The target is a Nif11-like leader peptide family natural product from Methanomicrobia, possibly just one domain of the full protein. The site is a mostly helical surface with exposed nonpolar side chains and charged ones around them.

Target sequence: MATKEELNRLVGKVLSDDAFRKEFIEDPVAAAKKEGIDLTPDQAEVLKSIDTASMSEVVEKVASKTCVARYGV

Starting binder, a 76-residue minibinder: HEEEEEASEEDRELIREIKRVMLRIADKHGLPDEVKRRLREIAKNYRSPHVVFKRMLYIVLPNLLKLALERRAAKQ

Computed backbone of the complex, before any changes:
């Protein structure tokens, strides 16, 4: 079962890593496994039941906000 | 200073979007009103979209997992 600290690491990586974020949105179980996080079948079912379209829009906006550097240098 | 003004307004809008998404998930899965109350408090108490997202997710995910386990037990 994924621990609170493992979930925190997963969320942090989704927000900071564009390639990982895309993988996570497409297949969160596989992406978590690449990070060494073994989701139980129940955890996997919950993640798959989340409204992925609404979640991915929000995640991308949050990631853009926290990782955006000034572009006009 | 447009960048600071836009960031502040974007931050508020993004927090509202995060709240809306998390409340929709809570409603879809029938989470208790107490969970929804905590989500609304987080949206009011924190000014960083990053912090709001993480804190709300830490509430929503464990509650969804608890419900999934209860549903499997009832099915058996």
């Amino acid at each position: 079962m994924a621990t609170k600290e493992e979930l925190n690491r997963l969320v942090g990586k989704v927000l900071s890593d564009d390639a990982f974020r895309k993988e996570f949105i497409e297949d969160p179980v596989a992406a978590a496994k690449k990070e060494g996080i073994d989701l139980t079948p129940d955890q996997a079912e919950v993640l798959k039941s989340i409204d992925t379209a609404s979640m991915s829009e929000v995640v991308e906006k949050v990631a853009s906000k926290t990782c955006v550097a000034r572009y006009g240098v | 200073h447009e960048e600071e003004e836009e960031a502040s307004e974007e931050d508020r809008e993004l927090i509202r979007e995060i709240k809306r998404v998390m409340l929709r998930i809570a409603d879809k899965h029938g989470l208790p009103d107490e969970v929804k109350r905590r989500l609304r408090e987080i949206a009011k108490n924190y000014r960083s979209p990053h912090v709001v997202f993480k804190r709300m997710l830490y509430i929503v995910l464990p509650n969804l997992l608890k419900l999934a386990l209860e549903r499997r037990a009832a099915k058996q």

Every structure and binding outcome below was computed, and none was measured.

At the start, binder helix 1 laid Leu14, Ile18 and Val21 along the target's stretch from Ser54 to Val62. Helix 3 set Phe53 and Leu57 against target Val11 and reached across to Val46 and Ile50. Each round edited the template, meaning the best design so far.

## Round 1: H29N/H50D

With H29N/H50D, predicted binding stayed put. Binder Asn29 made a hydrogen bond to target Ser49, which histidine had only grazed. Asp50 kept target Val62 but lost the contacts His50 had with Leu15 and Thr66. The changes may have cancelled, and neither was kept.

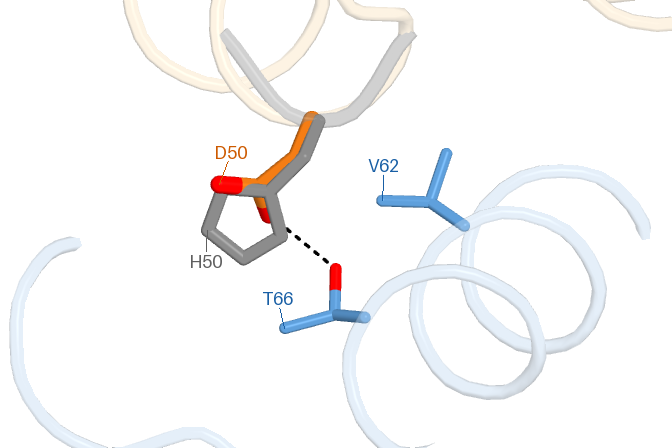
H50D beside target Val62 and Thr66, with the old side chain gray, the new one orange and target residues blue. Each close-up shows one of several predicted models, with close polar atoms joined by dashes; the discussion ignores those that don't recur across predictions.

## Round 2: K28P/R72Y

For K28P/R72Y, modelled binding persisted essentially unchanged. The binder gave up Lys28's hydrogen bond to the backbone of target Ser49 and Arg72's salt bridges to Asp42 and Glu45. Neither replacement found a steady partner, so those polar links were probably worth little. The template stayed.

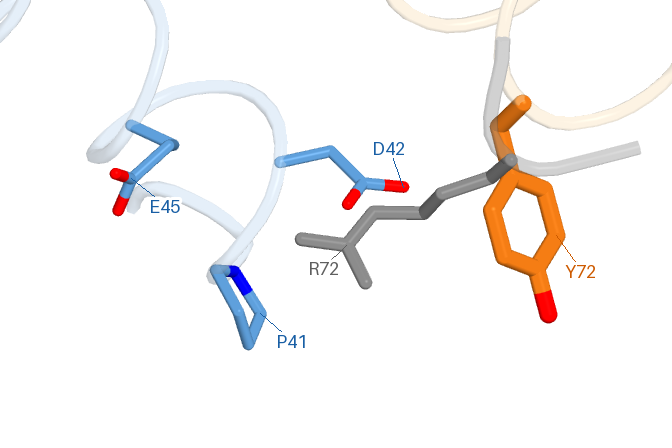
R72Y with target Pro41, Asp42 and Glu45.

## Round 3: R24N

Carrying R24N, the binder was predicted to be no different from the template. Arg24 had formed a salt bridge with target Asp51 and a hydrogen bond with Ser54, and asparagine held neither. Both looked dispensable, but the edit was not adopted.

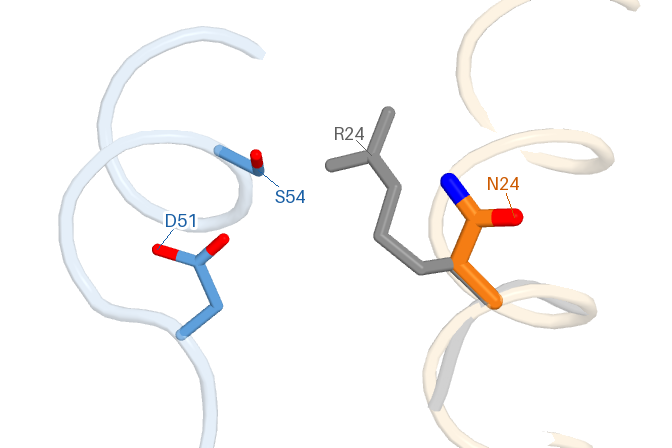
R24N with target Asp51 and Ser54.

## Round 4: L14K/L64R

L14K/L64R showed a loss in predicted affinity and was dropped. Binder Leu14 had rested on target Lys61 and Val62, and Leu64 on Ile50. The variant had no reliable pose, but putting positive charges into two nonpolar contacts, one beside a lysine, was a plausible cause.

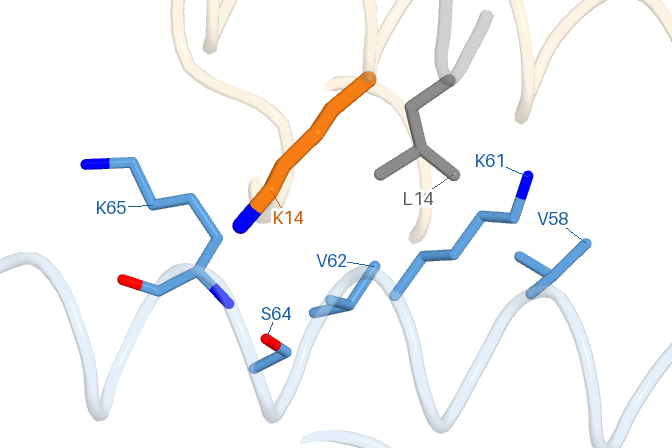
L14K among target Val58, Lys61, Val62 and Lys65.

## Round 5: L14M/L61M

L14M/L61M came out behind the template in the prediction. Binder Leu61 had only brushed target Leu47 and Ile50, whereas Leu14 was properly packed. Methionine is nonpolar but unbranched and more flexible, so shape may have mattered. With no dependable pose, the cause stayed open.

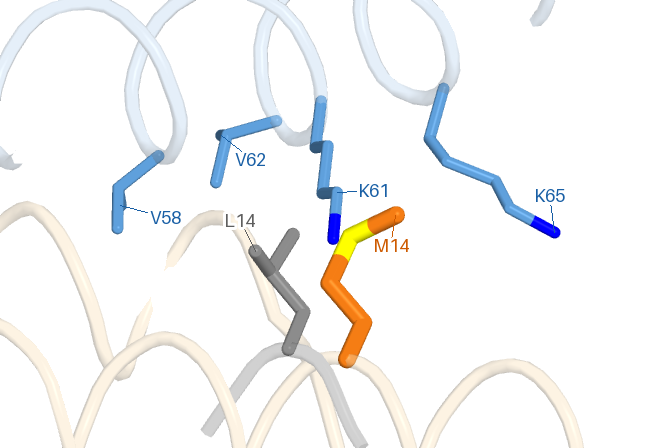
L14M near target Val58, Lys61 and Val62.

## Round 6: L14Y/P49Q

With L14Y/P49Q, computed binding went down, and both edits were discarded. Tyrosine may have been too bulky for Leu14's place against target Lys61 and Val62. Binder Pro49 had hardly met Val62, but replacing it could have altered helix 3. The complex was too uncertain to tell.

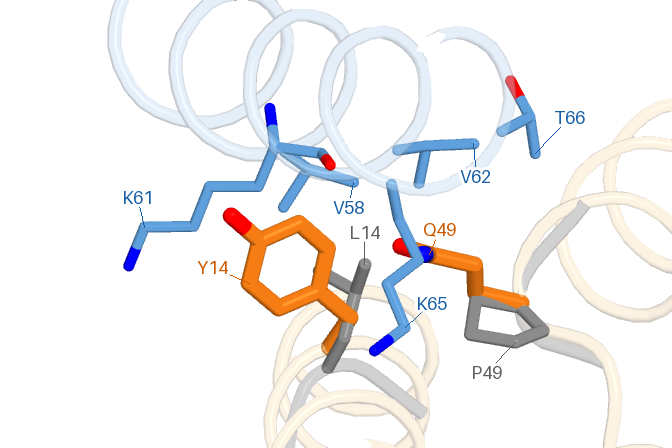
L14Y and P49Q with target Lys61, Val62 and Thr66.

## Round 7: H50Q/L64A

For H50Q/L64A, predicted binding improved, making this the new template. Binder Gln50 kept target Val62 and Thr66 but let go of Leu15. Ala64 merely skimmed Val46, where leucine had packed on Ile50. Binder Pro62 picked up target Leu7, but with both edited positions touching less, the contacts did not really explain the gain.

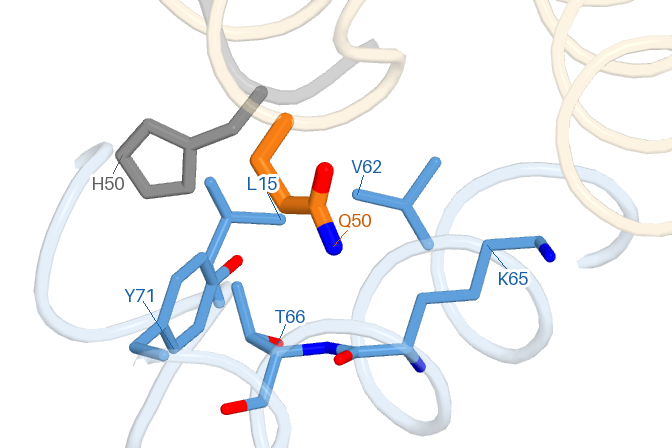
H50Q with target Leu15, Val62 and Thr66.

## Round 8: D11N/L14I

Carrying D11N/L14I, the binder was expected to be weaker than the template, and no clear pose emerged. Asn11 lacked the charge behind Asp11's salt bridge to target Lys65. Isoleucine branches nearer the backbone than leucine and may have fitted less well against Lys61, Val62 and Lys65. Both edits were left behind.

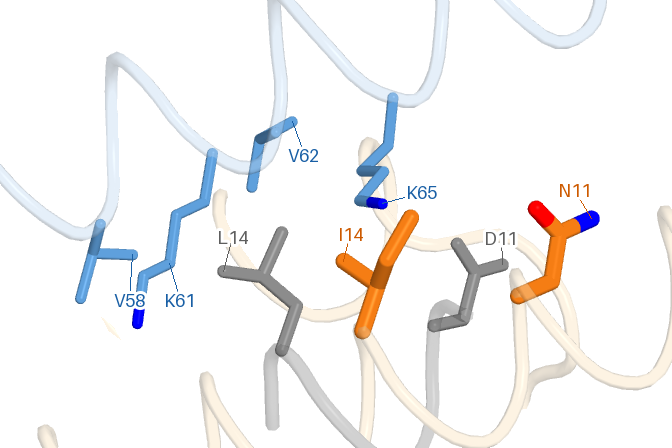
D11N and L14I with target Lys61, Val62 and Lys65.

## Round 9: E10A/I18V

E10A/I18V gave no real change in predicted affinity and was not kept. Ala10 lost the salt bridge that binder Glu10 made with target Lys65. The shorter Val18 held target Val58 but not Val62. Binder Phe53 now reached Val62, perhaps compensating.

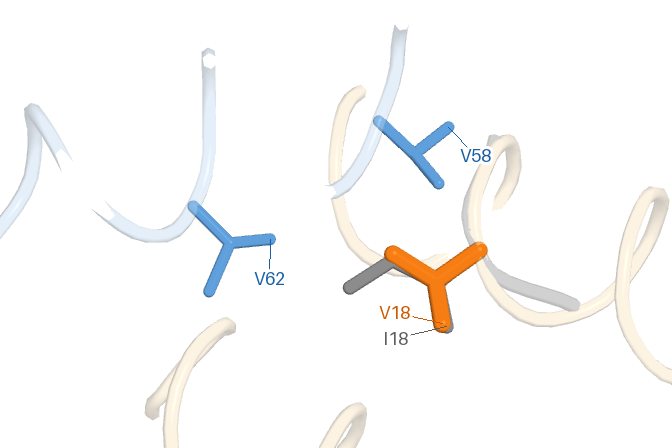
I18V with target Val58 and Val62.

## Round 10: E10R/K54P

E10R/K54P fell behind the template in the modelling, without a trustworthy pose. Arg10 put a positive charge where glutamate had paired with target Lys65. Binder Lys54 had lain against target Val11, and proline there risked distorting helix 3. Either could have been responsible.

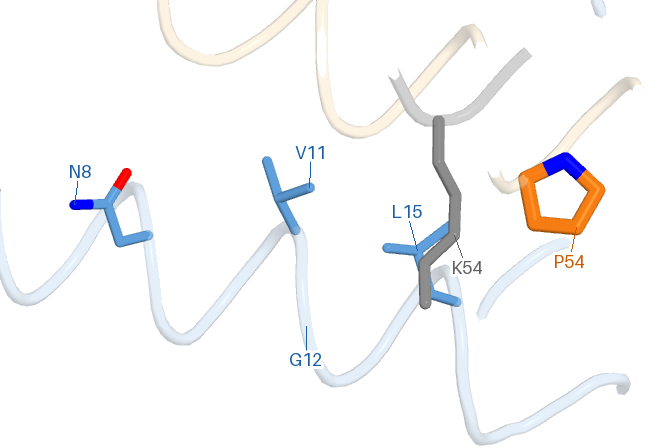
K54P with target Asn8, Val11, Gly12 and Leu15.

## Round 11: R24E

With R24E, predicted binding dropped and the template stood. By now binder Arg24 made only glancing contact with target Asp51 and Ser54. Since neutral asparagine had been tolerated earlier, repulsion between glutamate and Asp51 seemed likelier than any need for arginine, though there was no firm pose to check.

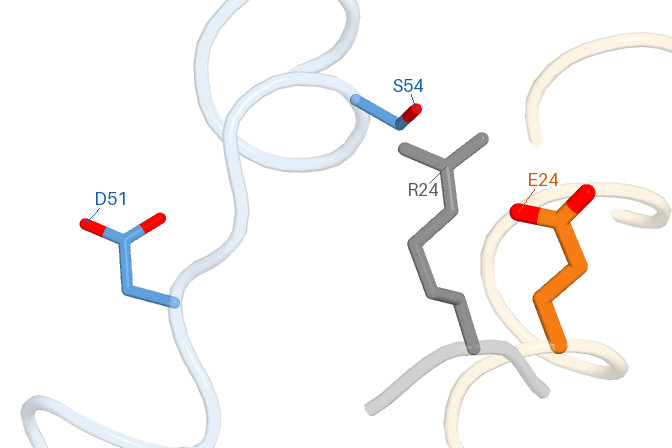
R24E with target Asp51 and Ser54.

## Round 12: Q50R/Y58L

For Q50R/Y58L, computed binding improved, and both edits were carried forward. Binder Arg50 traded target Thr66 for Leu15 while keeping Val62. Leu58 lay on target Leu7 and Asn8, where tyrosine had met Lys4 and Asn8. Binder Lys54 also gained a hydrogen bond to Asn8, although Leu65 lost Leu7. A better nonpolar fit at either position could have helped.

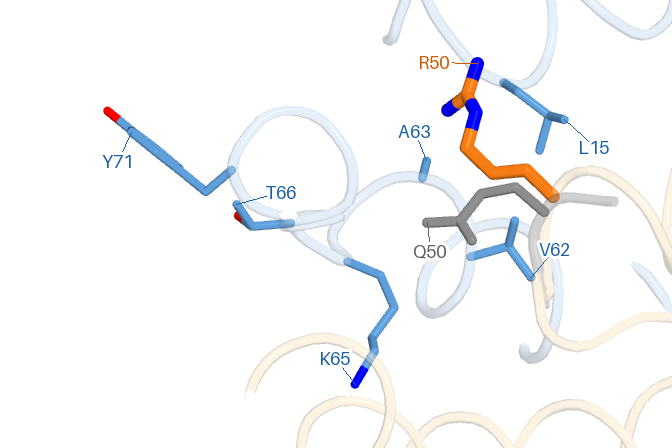
Q50R with target Leu15, Val62 and Thr66.

## Round 13: R50Q/L57D

Carrying R50Q/L57D, the binder was predicted to be far weaker than the template, with no credible pose. Reverting Arg50 risked its contact with target Leu15, but Gln50 had served in an earlier template. That pointed suspicion at Asp57, a charge where leucine had covered target Val11 and Met55. Neither edit was kept.

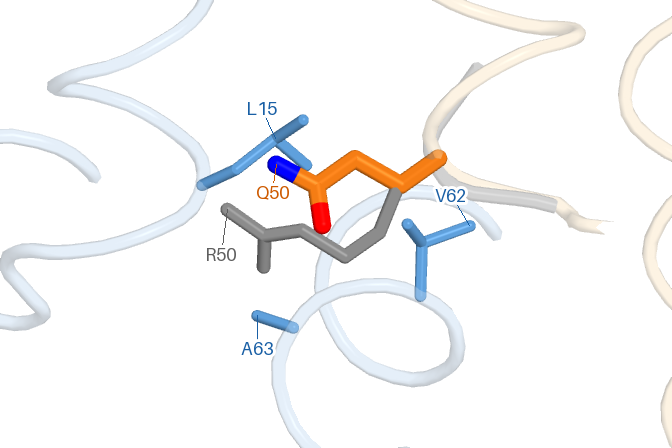
R50Q with target Leu15, Val62 and Ala63.

## Round 14: E3K/E10Q

E3K/E10Q left predicted affinity about the same, and the template was retained. Binder position 3, in a loop, had no lasting target contact either way. Gln10 gave up the salt bridge to target Lys65, again suggesting that this pairing was optional.

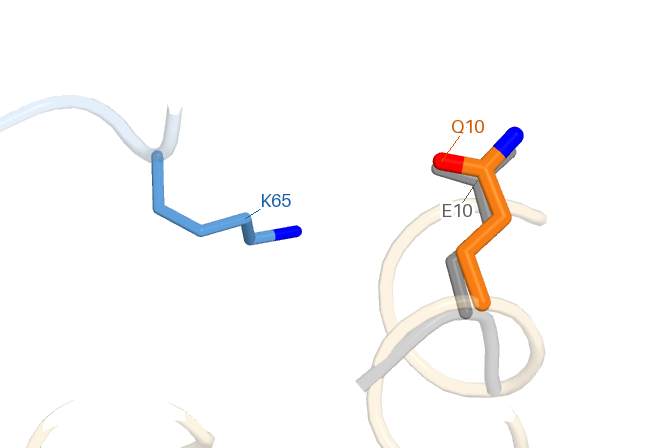
E10Q with target Lys65.

## Round 15: P62E/L69E

P62E/L69E came out ahead in the prediction and became the template. Binder Glu62 only grazed target Lys4 and Leu7, where proline had packed on Leu7, and Glu69 touched Met1 as leucine had. Binder Leu65 and Ala68 gained target Leu7 and Asp42, while Phe53 lost Val11 and Met55, and Lys54 lost its hydrogen bond. These mixed contacts gave no clear explanation, though removing a proline may have steadied helix 3.

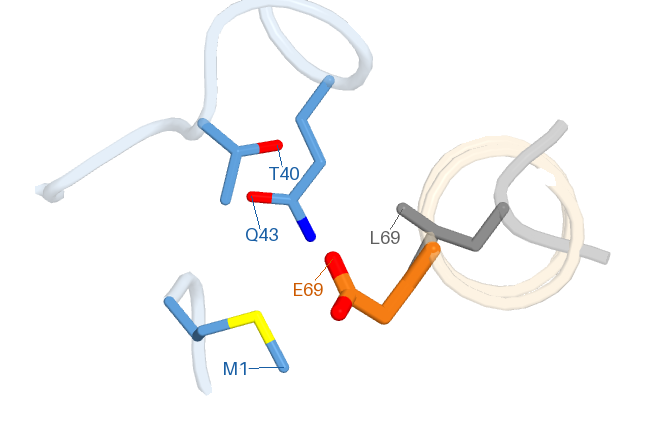
L69E with target Met1, Thr40 and Gln43.

## Round 16: K54H

With K54H, predicted binding went up, and the edit was kept. Binder Lys54 had rested on target Val11 and Gly12. Histidine hydrogen-bonded to both the side chain and backbone of Asn8 while packing on Val11 and Leu15. Its compact ring probably suited a spot offering polar and nonpolar partners side by side.

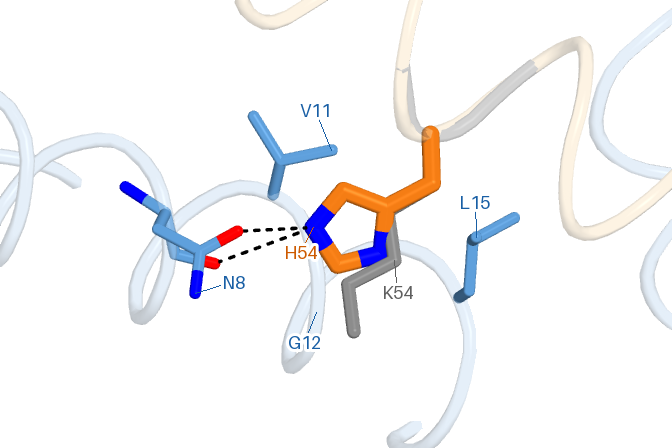
K54H with target Asn8, Val11, Gly12 and Leu15.

## Round 17: E5L/D11E

For E5L/D11E, modelled binding held roughly steady, so the template did not change. Binder position 5 stayed clear of the target. Glu11 did not maintain Asp11's salt bridge to target Lys65, while binder Arg72 formed one with Asp42.

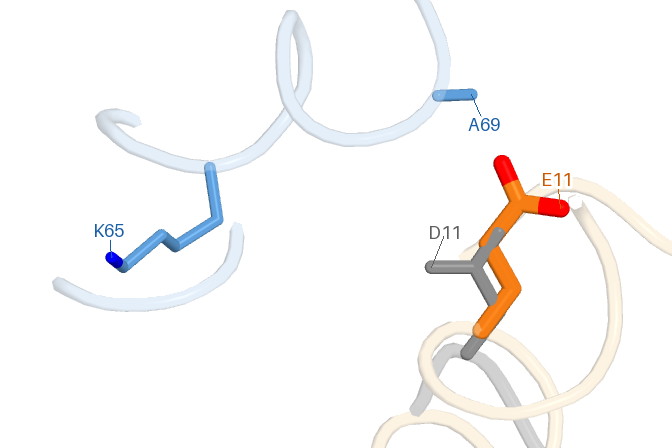
D11E with target Lys65 and Ala69.

## Round 18: E5L/D11E/A64I

Carrying E5L/D11E/A64I, the binder was predicted to be stronger than the template, and all three edits were kept. The first two had been neutral by themselves, which singled out A64I. Alanine had scarcely reached target Val46 and Ile50, while isoleucine packed on both, probably filling a nonpolar gap. Binder Phe53 regained target Met55 and Leu65 moved from Val46 to Leu39, while His54 lost its bond to the Asn8 backbone.

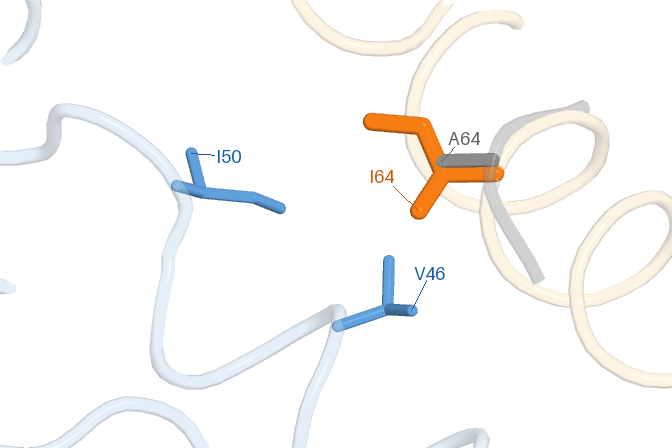
A64I with target Val46 and Ile50.

## The final design

The best design overall came from round 18. It differed from the start by E5L/D11E/H50R/K54H/Y58L/P62E/L64I/L69E and was predicted to bind far better, with a confidently modelled interface.

Final sequence: HEEELEASEEERELIREIKRVMLRIADKHGLPDEVKRRLREIAKNYRSPRVVFHRMLLIVLENILKLAEERRAAKQ

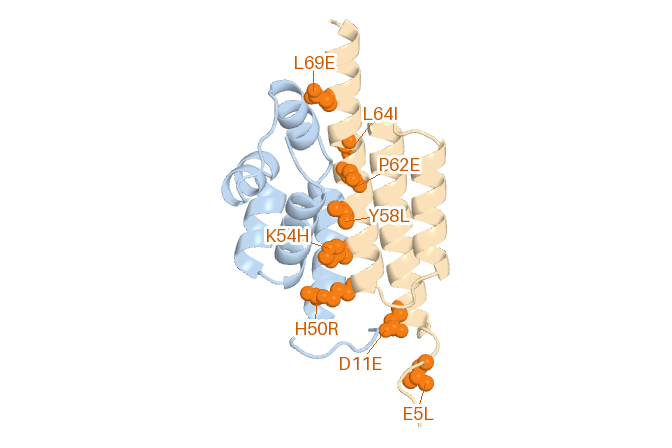
The whole final complex, with the target pale blue, the binder pale orange and side chains that differ from the start as orange spheres.

## What this target wants

The predictions favored a nonpolar center: binder Phe53 and Leu57 over target Val11, Leu15 and Met55, and Leu14 and Ile18 along Val58 to Val62. Every variant that replaced Leu14 fared worse, though each carried a second edit. Valine was tolerated at 18.

The best-supported individual gains were histidine at binder position 54, bonding to target Asn8 while covering Val11 and Leu15, and isoleucine over alanine at 64, against Val46 and Ile50. The predictions also favored a long side chain such as Arg50 reaching Leu15, Leu58 on Leu7, and glutamates at 62 and 69, but those arrived in pairs.

Salt bridges from binder positions 10, 11, 24 and 72 looked expendable. The clearest thing to avoid was an acid at 24, near target Asp51. Paired edits also argued against charges at 14, 57 and 64, a positive charge at 10 facing Lys65, and proline at 54.